User: The target is a predicted Fe-Mo cluster-binding protein of the NifX family, from Eubacteriales: MDKTLVAVASSDGIVVNNHFGKASKFYIYSIDDDDVSFKEIRNLTPVCEAGNHDEEKLESNLKALSDCEYLLVSKIGFGAQSKAEAFGIEAFEIPGIIEDSIEQMIKYIKIKELFK
The starting binder is an antibody Fv: VH: QVQLTESGPGLVAPSQSLSITCTVSGFLLSKKEVHWVRQPPGKGLEWLVVITVKGKAEYNSALKSRLSISKDNSKSQVFLKMNSLQTDDTAMYYCARQNNFDYWGQGTTLTVSS VL: DIELTQSPATLSVTPGDSVSLSCRASQSVNSLLHWYQQKSHESPRLLIKYASTLESGIPSRFSGSGSGTDFTLSINSVETEDFGMYFCQQGFSWPETFGGGTKLEIK

Predicted starting complex, target first:
Amino acid sequence: MDKTLVAVASSDGIVVNNHFGKASKFYIYSIDDDDVSFKEIRNLTPVCEAGNHDEEKLESNLKALSDCEYLLVSKIGFGAQSKAEAFGIEAFEIPGIIEDSIEQMIKYIKIKELFK
Amino acid sequence: QVQLTESGPGLVAPSQSLSITCTVSGFLLSKKEVHWVRQPPGKGLEWLVVITVKGKAEYNSALKSRLSISKDNSKSQVFLKMNSLQTDDTAMYYCARQNNFDYWGQGTTLTVSS
Amino acid sequence: DIELTQSPATLSVTPGDSVSLSCRASQSVNSLLHWYQQKSHESPRLLIKYASTLESGIPSRFSGSGSGTDFTLSINSVETEDFGMYFCQQGFSWPETFGGGTKLEIK
Repeated sequence: MDKTLVAVASSDGIVVNNHFGKASKFYIYSIDDDDVSFKEIRNLTPVCEAGNHDEEKLESNLKALSDCEYLLVSKIGFGAQSKAEAFGIEAFEIPGIIEDSIEQMIKYIKIKELFK
Repeated sequence: QVQLTESGPGLVAPSQSLSITCTVSGFLLSKKEVHWVRQPPGKGLEWLVVITVKGKAEYNSALKSRLSISKDNSKSQVFLKMNSLQTDDTAMYYCARQNNFDYWGQGTTLTVSS
Repeated sequence: DIELTQSPATLSVTPGDSVSLSCRASQSVNSLLHWYQQKSHESPRLLIKYASTLESGIPSRFSGSGSGTDFTLSINSVETEDFGMYFCQQGFSWPETFGGGTKLEIK
């Protein structure tokens, strides 16, 4: 069975604290039922919204996360969220301590599966 | 457990069309994208096309006029069609998963010969 | 299109030697550079993803480094099973492209 991966936008590896467009570090976690384990850090060039929008950078950053089913950020724009879905990534805005934010995401996903 | 399997006609005459199918298991086509890559005998790899999770296609511009891709999520199948075949389209055709090609099929050989 | 130039084209080595293979991109691909091994009559096999992350099940003697335009695949103490072709691939922009390959052969 393929394991579920979640990417977390974080500057410090402790809290979910980055807007997707400004994030340069993504902490990758593996989820196996309720077991959560850290896998790796991916360093990406931020999708800068200050001054110039860069669609190519948005797509390249989403490609670099496309093996992850879920993305945790403090904030993500509707357009970026829609584009993430094209890459198979469901984004969640759940700031807070990473462990708590992942737990909260898992609870939401389980509830959503009940109403599938 | 993740597996991709290509199937195709093997031998086709010039000017005809190719249809090949990639059948996948161990993952959902609604969650992972699939690419087609070919390799002429004794040569390097050439990227052809991707079909995204939402079914949008992006083609290699050099071949775009002759290629089309579609998929059926419920059958776990991806379909590649190539028109106006020429002898230099002779190659091994692979399907591969995701942008980092973490899983490849075994490939299917296409020979274009009269 | 982003051109990937691999060098050298051929490396002839003795088992136990350590080697480095180069892949240079014509423009930045950030860390979206992946490495594959292909043995005769086999499909390519992912070795290194995102420039430096070892794929599950790949021996630790393989490693990758670099970002932007210059990338290196290293094999520490080559084993007889390592001989074959090695390709780099960029996933940064469509069309995705591959390098021309480096043949690793026994001396």
Where does it sit?

Advisor: It covers helical residues around Lys63 and Phe87, a strand bearing Glu40 and Arg42, and loops including Asp2, Thr45 and Asp67. HC and LC mark the binder's heavy and light chains, each numbered sequentially. All structures and binding changes here are computed predictions, not measurements.

User: True or false: HC R97I is predicted to favor binding over the starting baseline.

Advisor: False; it is predicted to disfavor binding. HC Arg97, in CDR-H3, forms a salt bridge with target Asp2. Isoleucine has no charge to offer, and no reliable placement emerges for this design.

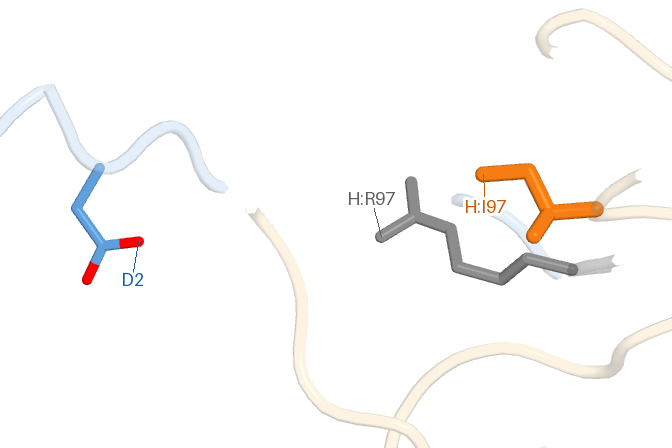
HC R97I near target Asp2, with the old side chain gray, the new one orange and target residues blue. These views use one predicted model apiece and draw its polar contacts as dashes; only those that persist from model to model count as bonds in the text.

User: Is HC N100H/LC N30D expected to be affinity-enhancing or affinity-reducing?

Advisor: Expected to be enhancing, making this the baseline. In CDR-H3, HC His100 rests against target Asp67, where asparagine had no consistent contact. In CDR-L1, LC Asp30 keeps the hydrogen bond to target Thr45, and its negative charge adds a salt bridge to Lys57. LC Ser31 also gains a hydrogen bond to the target's Asn43 backbone. Either mutation, or both, could be responsible.

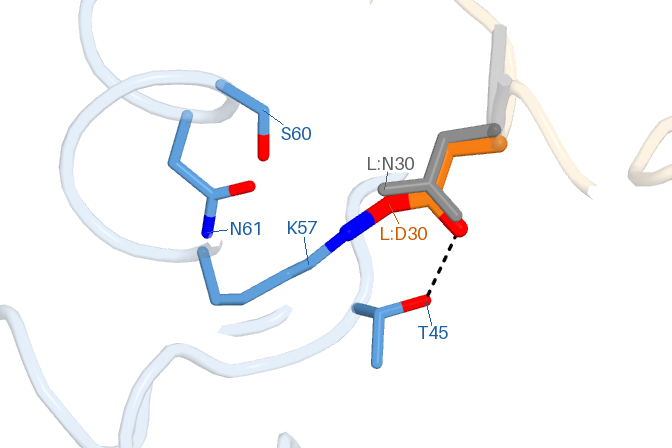
LC N30D near target Thr45, Lys57, Ser60 and Asn61.

User: Does LC D30G reduce predicted affinity?

Advisor: Yes, it seems to decrease. Without a side chain, LC Gly30 gives up both target Thr45 and Lys57, and packing on Glu40 and Glu59 fades elsewhere. The aspartate probably helps anchor this loop.

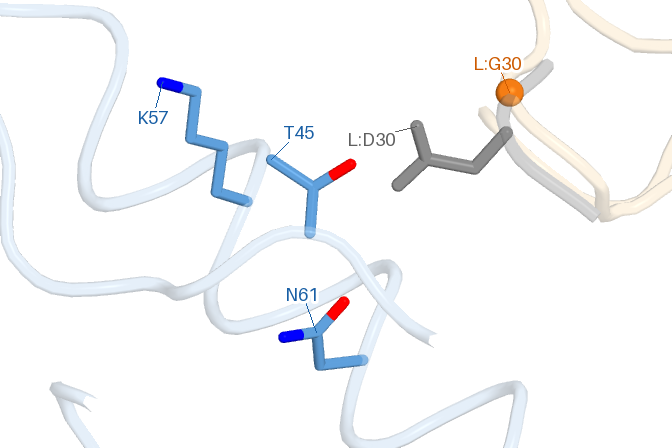
LC D30G near target Thr45, Lys57 and Asn61.

User: True or false: HC R97P would favor binding in the prediction.

Advisor: False; it would disfavor it. The salt bridge to target Asp2 goes, and HC Pro97 makes no lasting contact. Proline may also constrain the backbone, but the lost charge is what it shares with isoleucine.

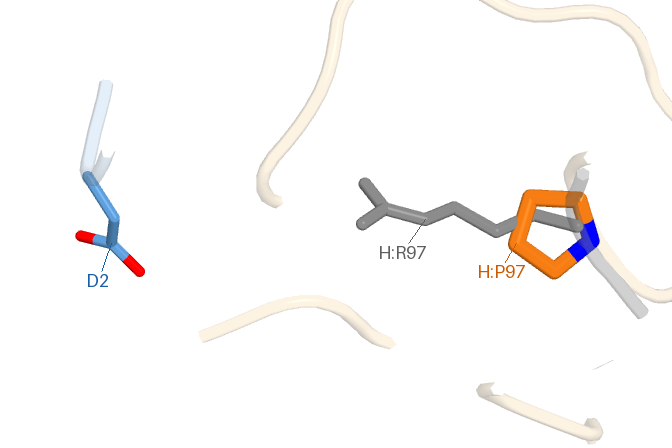
HC R97P near target Asp2.

User: Is LC Y50A expected to raise or lower affinity?

Advisor: Expected to lower it sharply. LC Tyr50, in CDR-L2, lies against target Arg42 and Ala64 and hydrogen-bonds to the Ala64 backbone. Alanine has neither ring nor hydroxyl, and the design finds no dependable position.

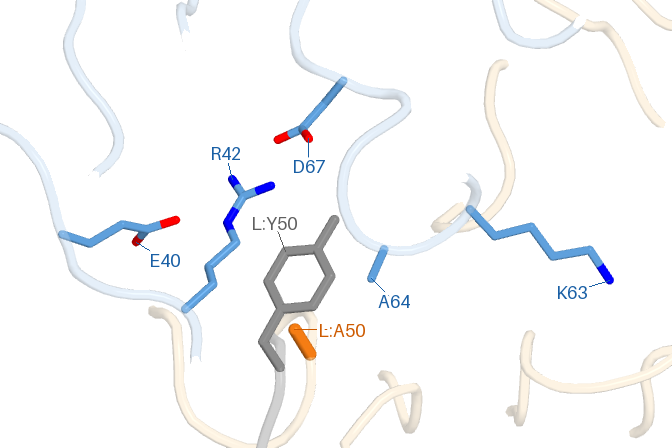
LC Y50A near target Glu40, Arg42, Lys63, Ala64 and Asp67.

User: Does HC K32L/LC D30T weaken predicted binding?

Advisor: Yes, it seems to fall steeply. HC Lys32, in CDR-H1, hydrogen-bonds to the target's Asp67 backbone, which leucine's side chain cannot do. Threonine lacks the charge LC Asp30 presents to target Lys57. The resulting placement is uncertain, and the two effects cannot be separated.

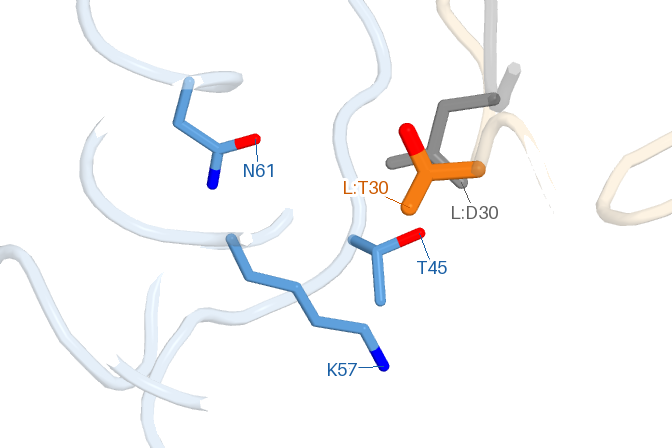
LC D30T near target Thr45, Lys57 and Asn61.

User: True or false: LC Y50S should favor modelled binding.

Advisor: False; it should strongly disfavor it, again leaving no convincing arrangement. Serine keeps a hydroxyl but is probably too short to span target Arg42 and Ala64. Together with alanine, it suggests that tyrosine's bulk and reach matter.

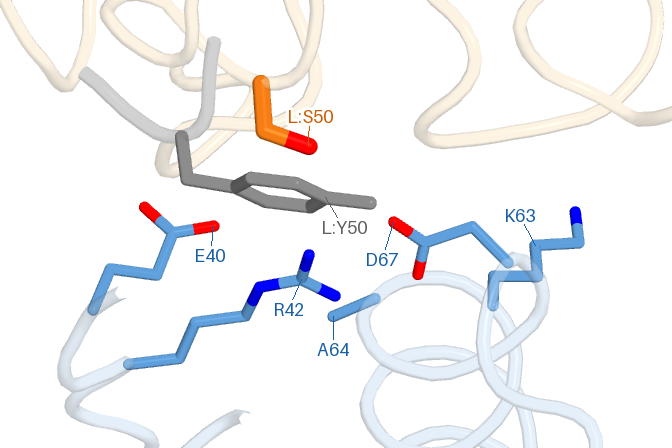
LC Y50S near target Glu40, Arg42, Lys63, Ala64 and Asp67.

User: Would LC D30L be expected to enhance or reduce affinity?

Advisor: Expected to reduce it greatly. Leucine is near aspartate in size, but its side chain can neither hydrogen-bond to target Thr45 nor pair with Lys57. The model cannot place this design confidently. Filling this polar spot with hydrocarbon appears more disruptive than leaving it empty.

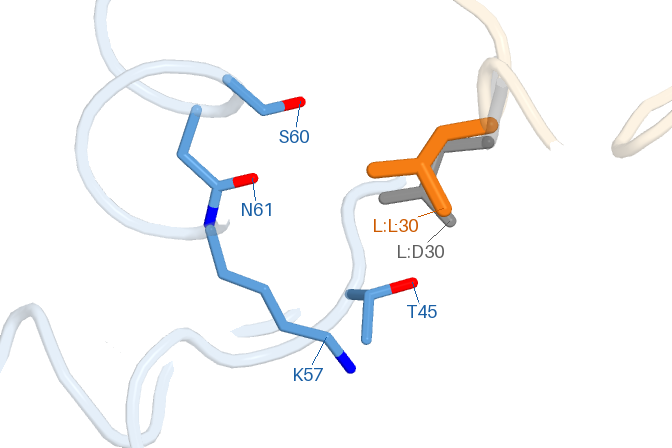
LC D30L near target Thr45, Lys57, Ser60 and Asn61.

User: Does LC F92L reduce predicted affinity?

Advisor: No, it seems to increase, and this becomes the baseline. In CDR-L3, LC Leu92 keeps phenylalanine's packing on target Ser60 and backbone hydrogen bond to Lys63, while its backbone gains a bond to Ser60. LC Asp30 now touches target Leu44, and LC Thr53 hydrogen-bonds to Glu40. The smaller side chain may allow a closer fit, although HC Glu58 comes near the like-charged target Glu59.

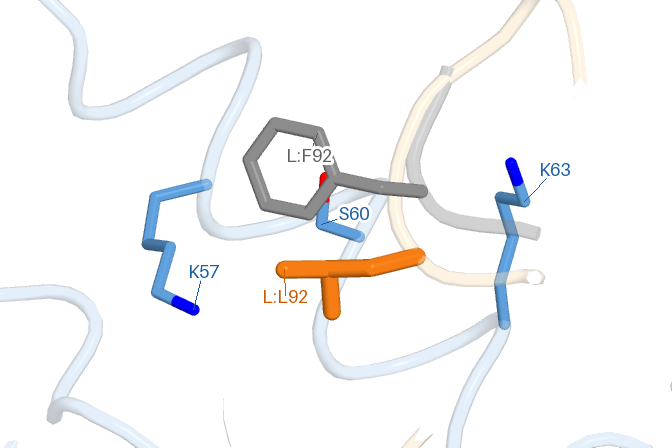
LC F92L near target Lys57, Ser60 and Lys63.

User: True or false: LC L92K is predicted to favor binding.

Advisor: False; it is predicted to disfavor binding. LC Lys92 still touches target Ser60 but loses the backbone hydrogen bonds to Ser60 and Lys63. LC Asp30 also loses its bridge to target Lys57. An added positive charge near these target lysines is a plausible cause.

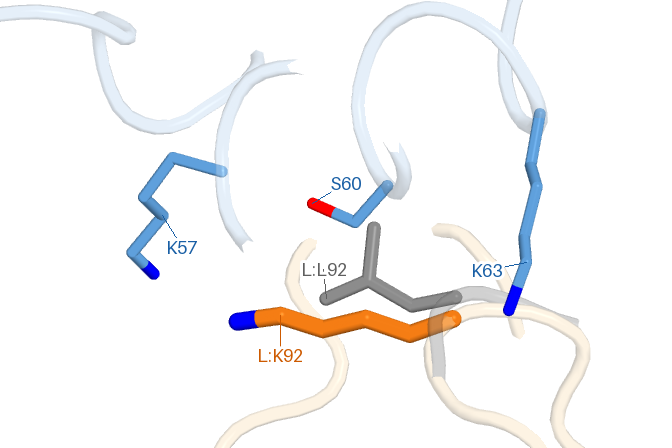
LC L92K near target Lys57, Ser60 and Lys63.

User: Is HC N99Q/LC T53H expected to strengthen or weaken binding?

Advisor: Expected to weaken it considerably. In CDR-H3, HC Gln99 only grazes target Lys63 and Ser66, as asparagine did. In CDR-L2, LC His53 keeps threonine's contacts with target Glu40 and adds packing on Arg42. However, the binder shifts, gaining HC contacts while LC Asp30 loses target Leu44 and the Thr45 backbone. Either larger side chain might drive that movement.

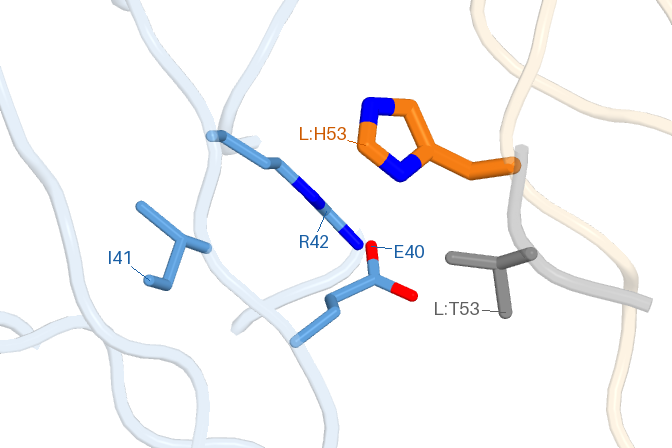
LC T53H near target Glu40, Ile41 and Arg42.

User: Does LC S31N lower computed affinity?

Advisor: Yes, it seems to drop sharply. LC Ser31, in CDR-L1, brushes target Arg42, Asn43 and Leu44, whereas asparagine brushes Leu44 and Ala64. The binder moves, and neighboring LC Asp30 again loses target Leu44 and the Thr45 backbone. Even a lightly touching position may have little room to spare.

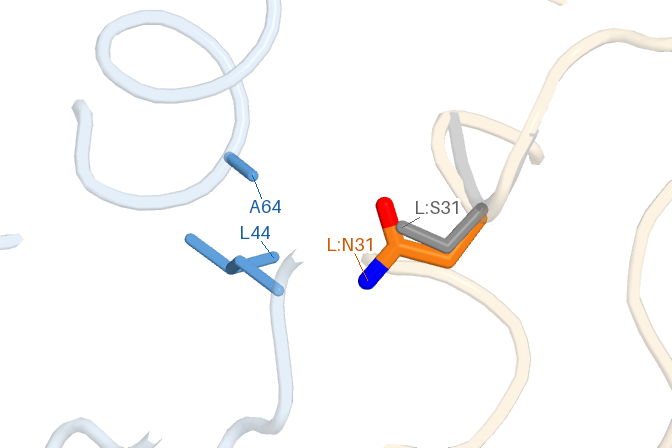
LC S31N near target Leu44 and Ala64, with the old binder laid onto the new pose.

User: True or false: LC L32V would favor predicted binding.

Advisor: True, and it becomes the baseline. In CDR-L1, LC Val32 sits against target Ala64 just as leucine did. The changes lie elsewhere: HC Asn99 gains a hydrogen bond to target Lys63 and LC Tyr50 regains one to the Ala64 backbone, though LC Leu92 loses its bond to Lys63. The shorter side chain perhaps lets its neighbors settle closer.

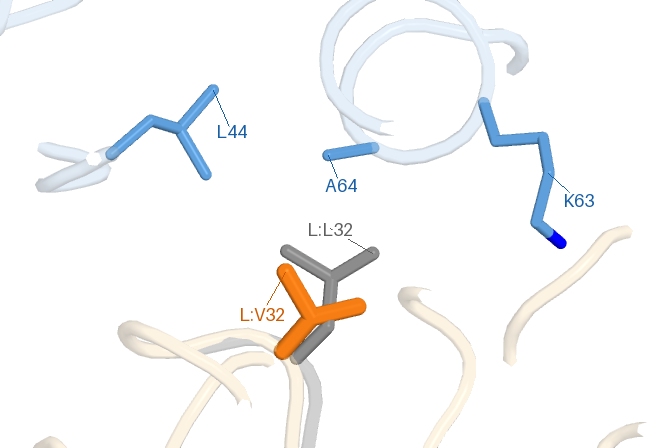
LC L32V near target Leu44, Lys63 and Ala64.

User: Is HC K31Y/LC L92W expected to be enhancing or reducing?

Advisor: Expected to be strongly reducing. Tyrosine removes the charge behind the salt bridge from HC Lys31, in CDR-H1, to target Glu69. Tryptophan may crowd target Ser60, where LC Leu92 packs and makes a backbone hydrogen bond. No trustworthy placement remains, and neither mutation can be singled out.

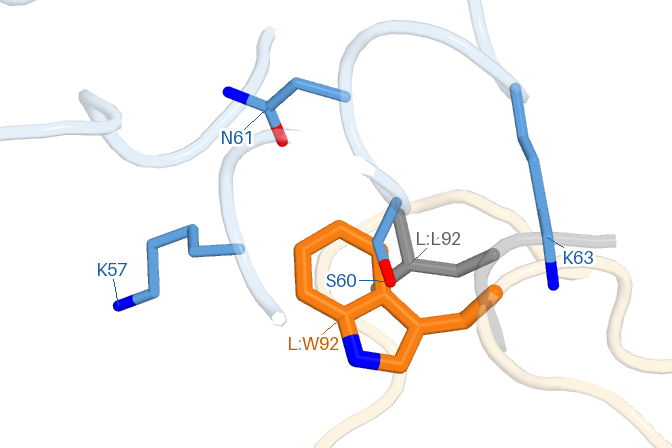
LC L92W near target Lys57, Ser60, Asn61 and Lys63.

User: Does LC T53A reduce predicted affinity?

Advisor: No, it seems about steady, and the baseline stays. LC Ala53 still touches target Glu40 without threonine's hydrogen bond, while LC Ser31 gains packing on target Asn43. That bond appears dispensable.

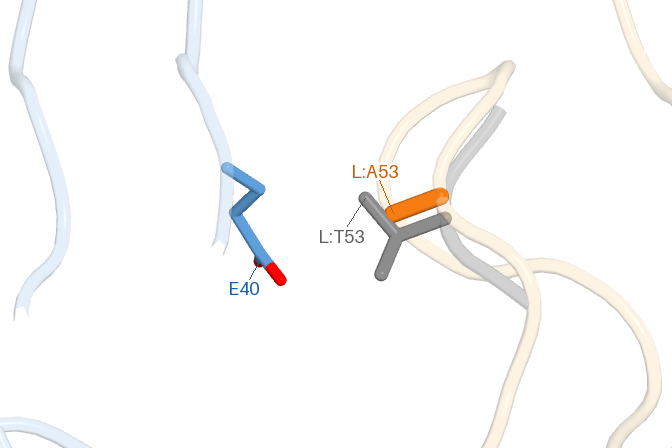
LC T53A near target Glu40.

User: Which design comes out best?

Advisor: The one carrying HC N100H and LC N30D/L32V/F92L, with a confidently modelled interface and far better predicted binding than the start: VH: QVQLTESGPGLVAPSQSLSITCTVSGFLLSKKEVHWVRQPPGKGLEWLVVITVKGKAEYNSALKSRLSISKDNSKSQVFLKMNSLQTDDTAMYYCARQNHFDYWGQGTTLTVSS VL: DIELTQSPATLSVTPGDSVSLSCRASQSVDSVLHWYQQKSHESPRLLIKYASTLESGIPSRFSGSGSGTDFTLSINSVETEDFGMYFCQQGLSWPETFGGGTKLEIK

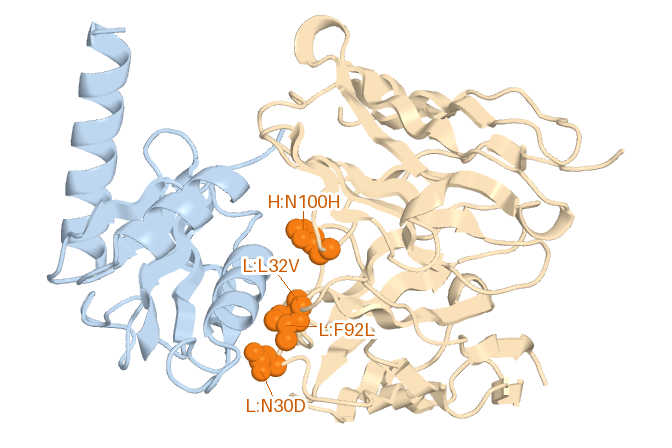
The final complex, with the target pale blue, the binder pale orange and side chains that differ from the start as orange spheres.

User: What does this target want from a binder?

Advisor: The predictions favor matched charges: HC Arg97 for target Asp2, and LC Asp30 for Lys57 and nearby Thr45. HC Lys31 and LC Glu96 also pair with target Glu69 and Lys63, though neither is tested alone. The same caution applies to HC His100 against target Asp67.

They favor a large ring at LC Tyr50, across target Arg42 and Ala64, with modest side chains nearby: LC Ser31 by target Asn43, LC Val32 on Ala64 and LC Leu92 on Ser60. LC position 53 accepts threonine or alanine.

They disfavor removing the charge at HC 97 or LC 30, shrinking LC 50, enlarging LC 31, and placing lysine or phenylalanine rather than leucine at LC 92.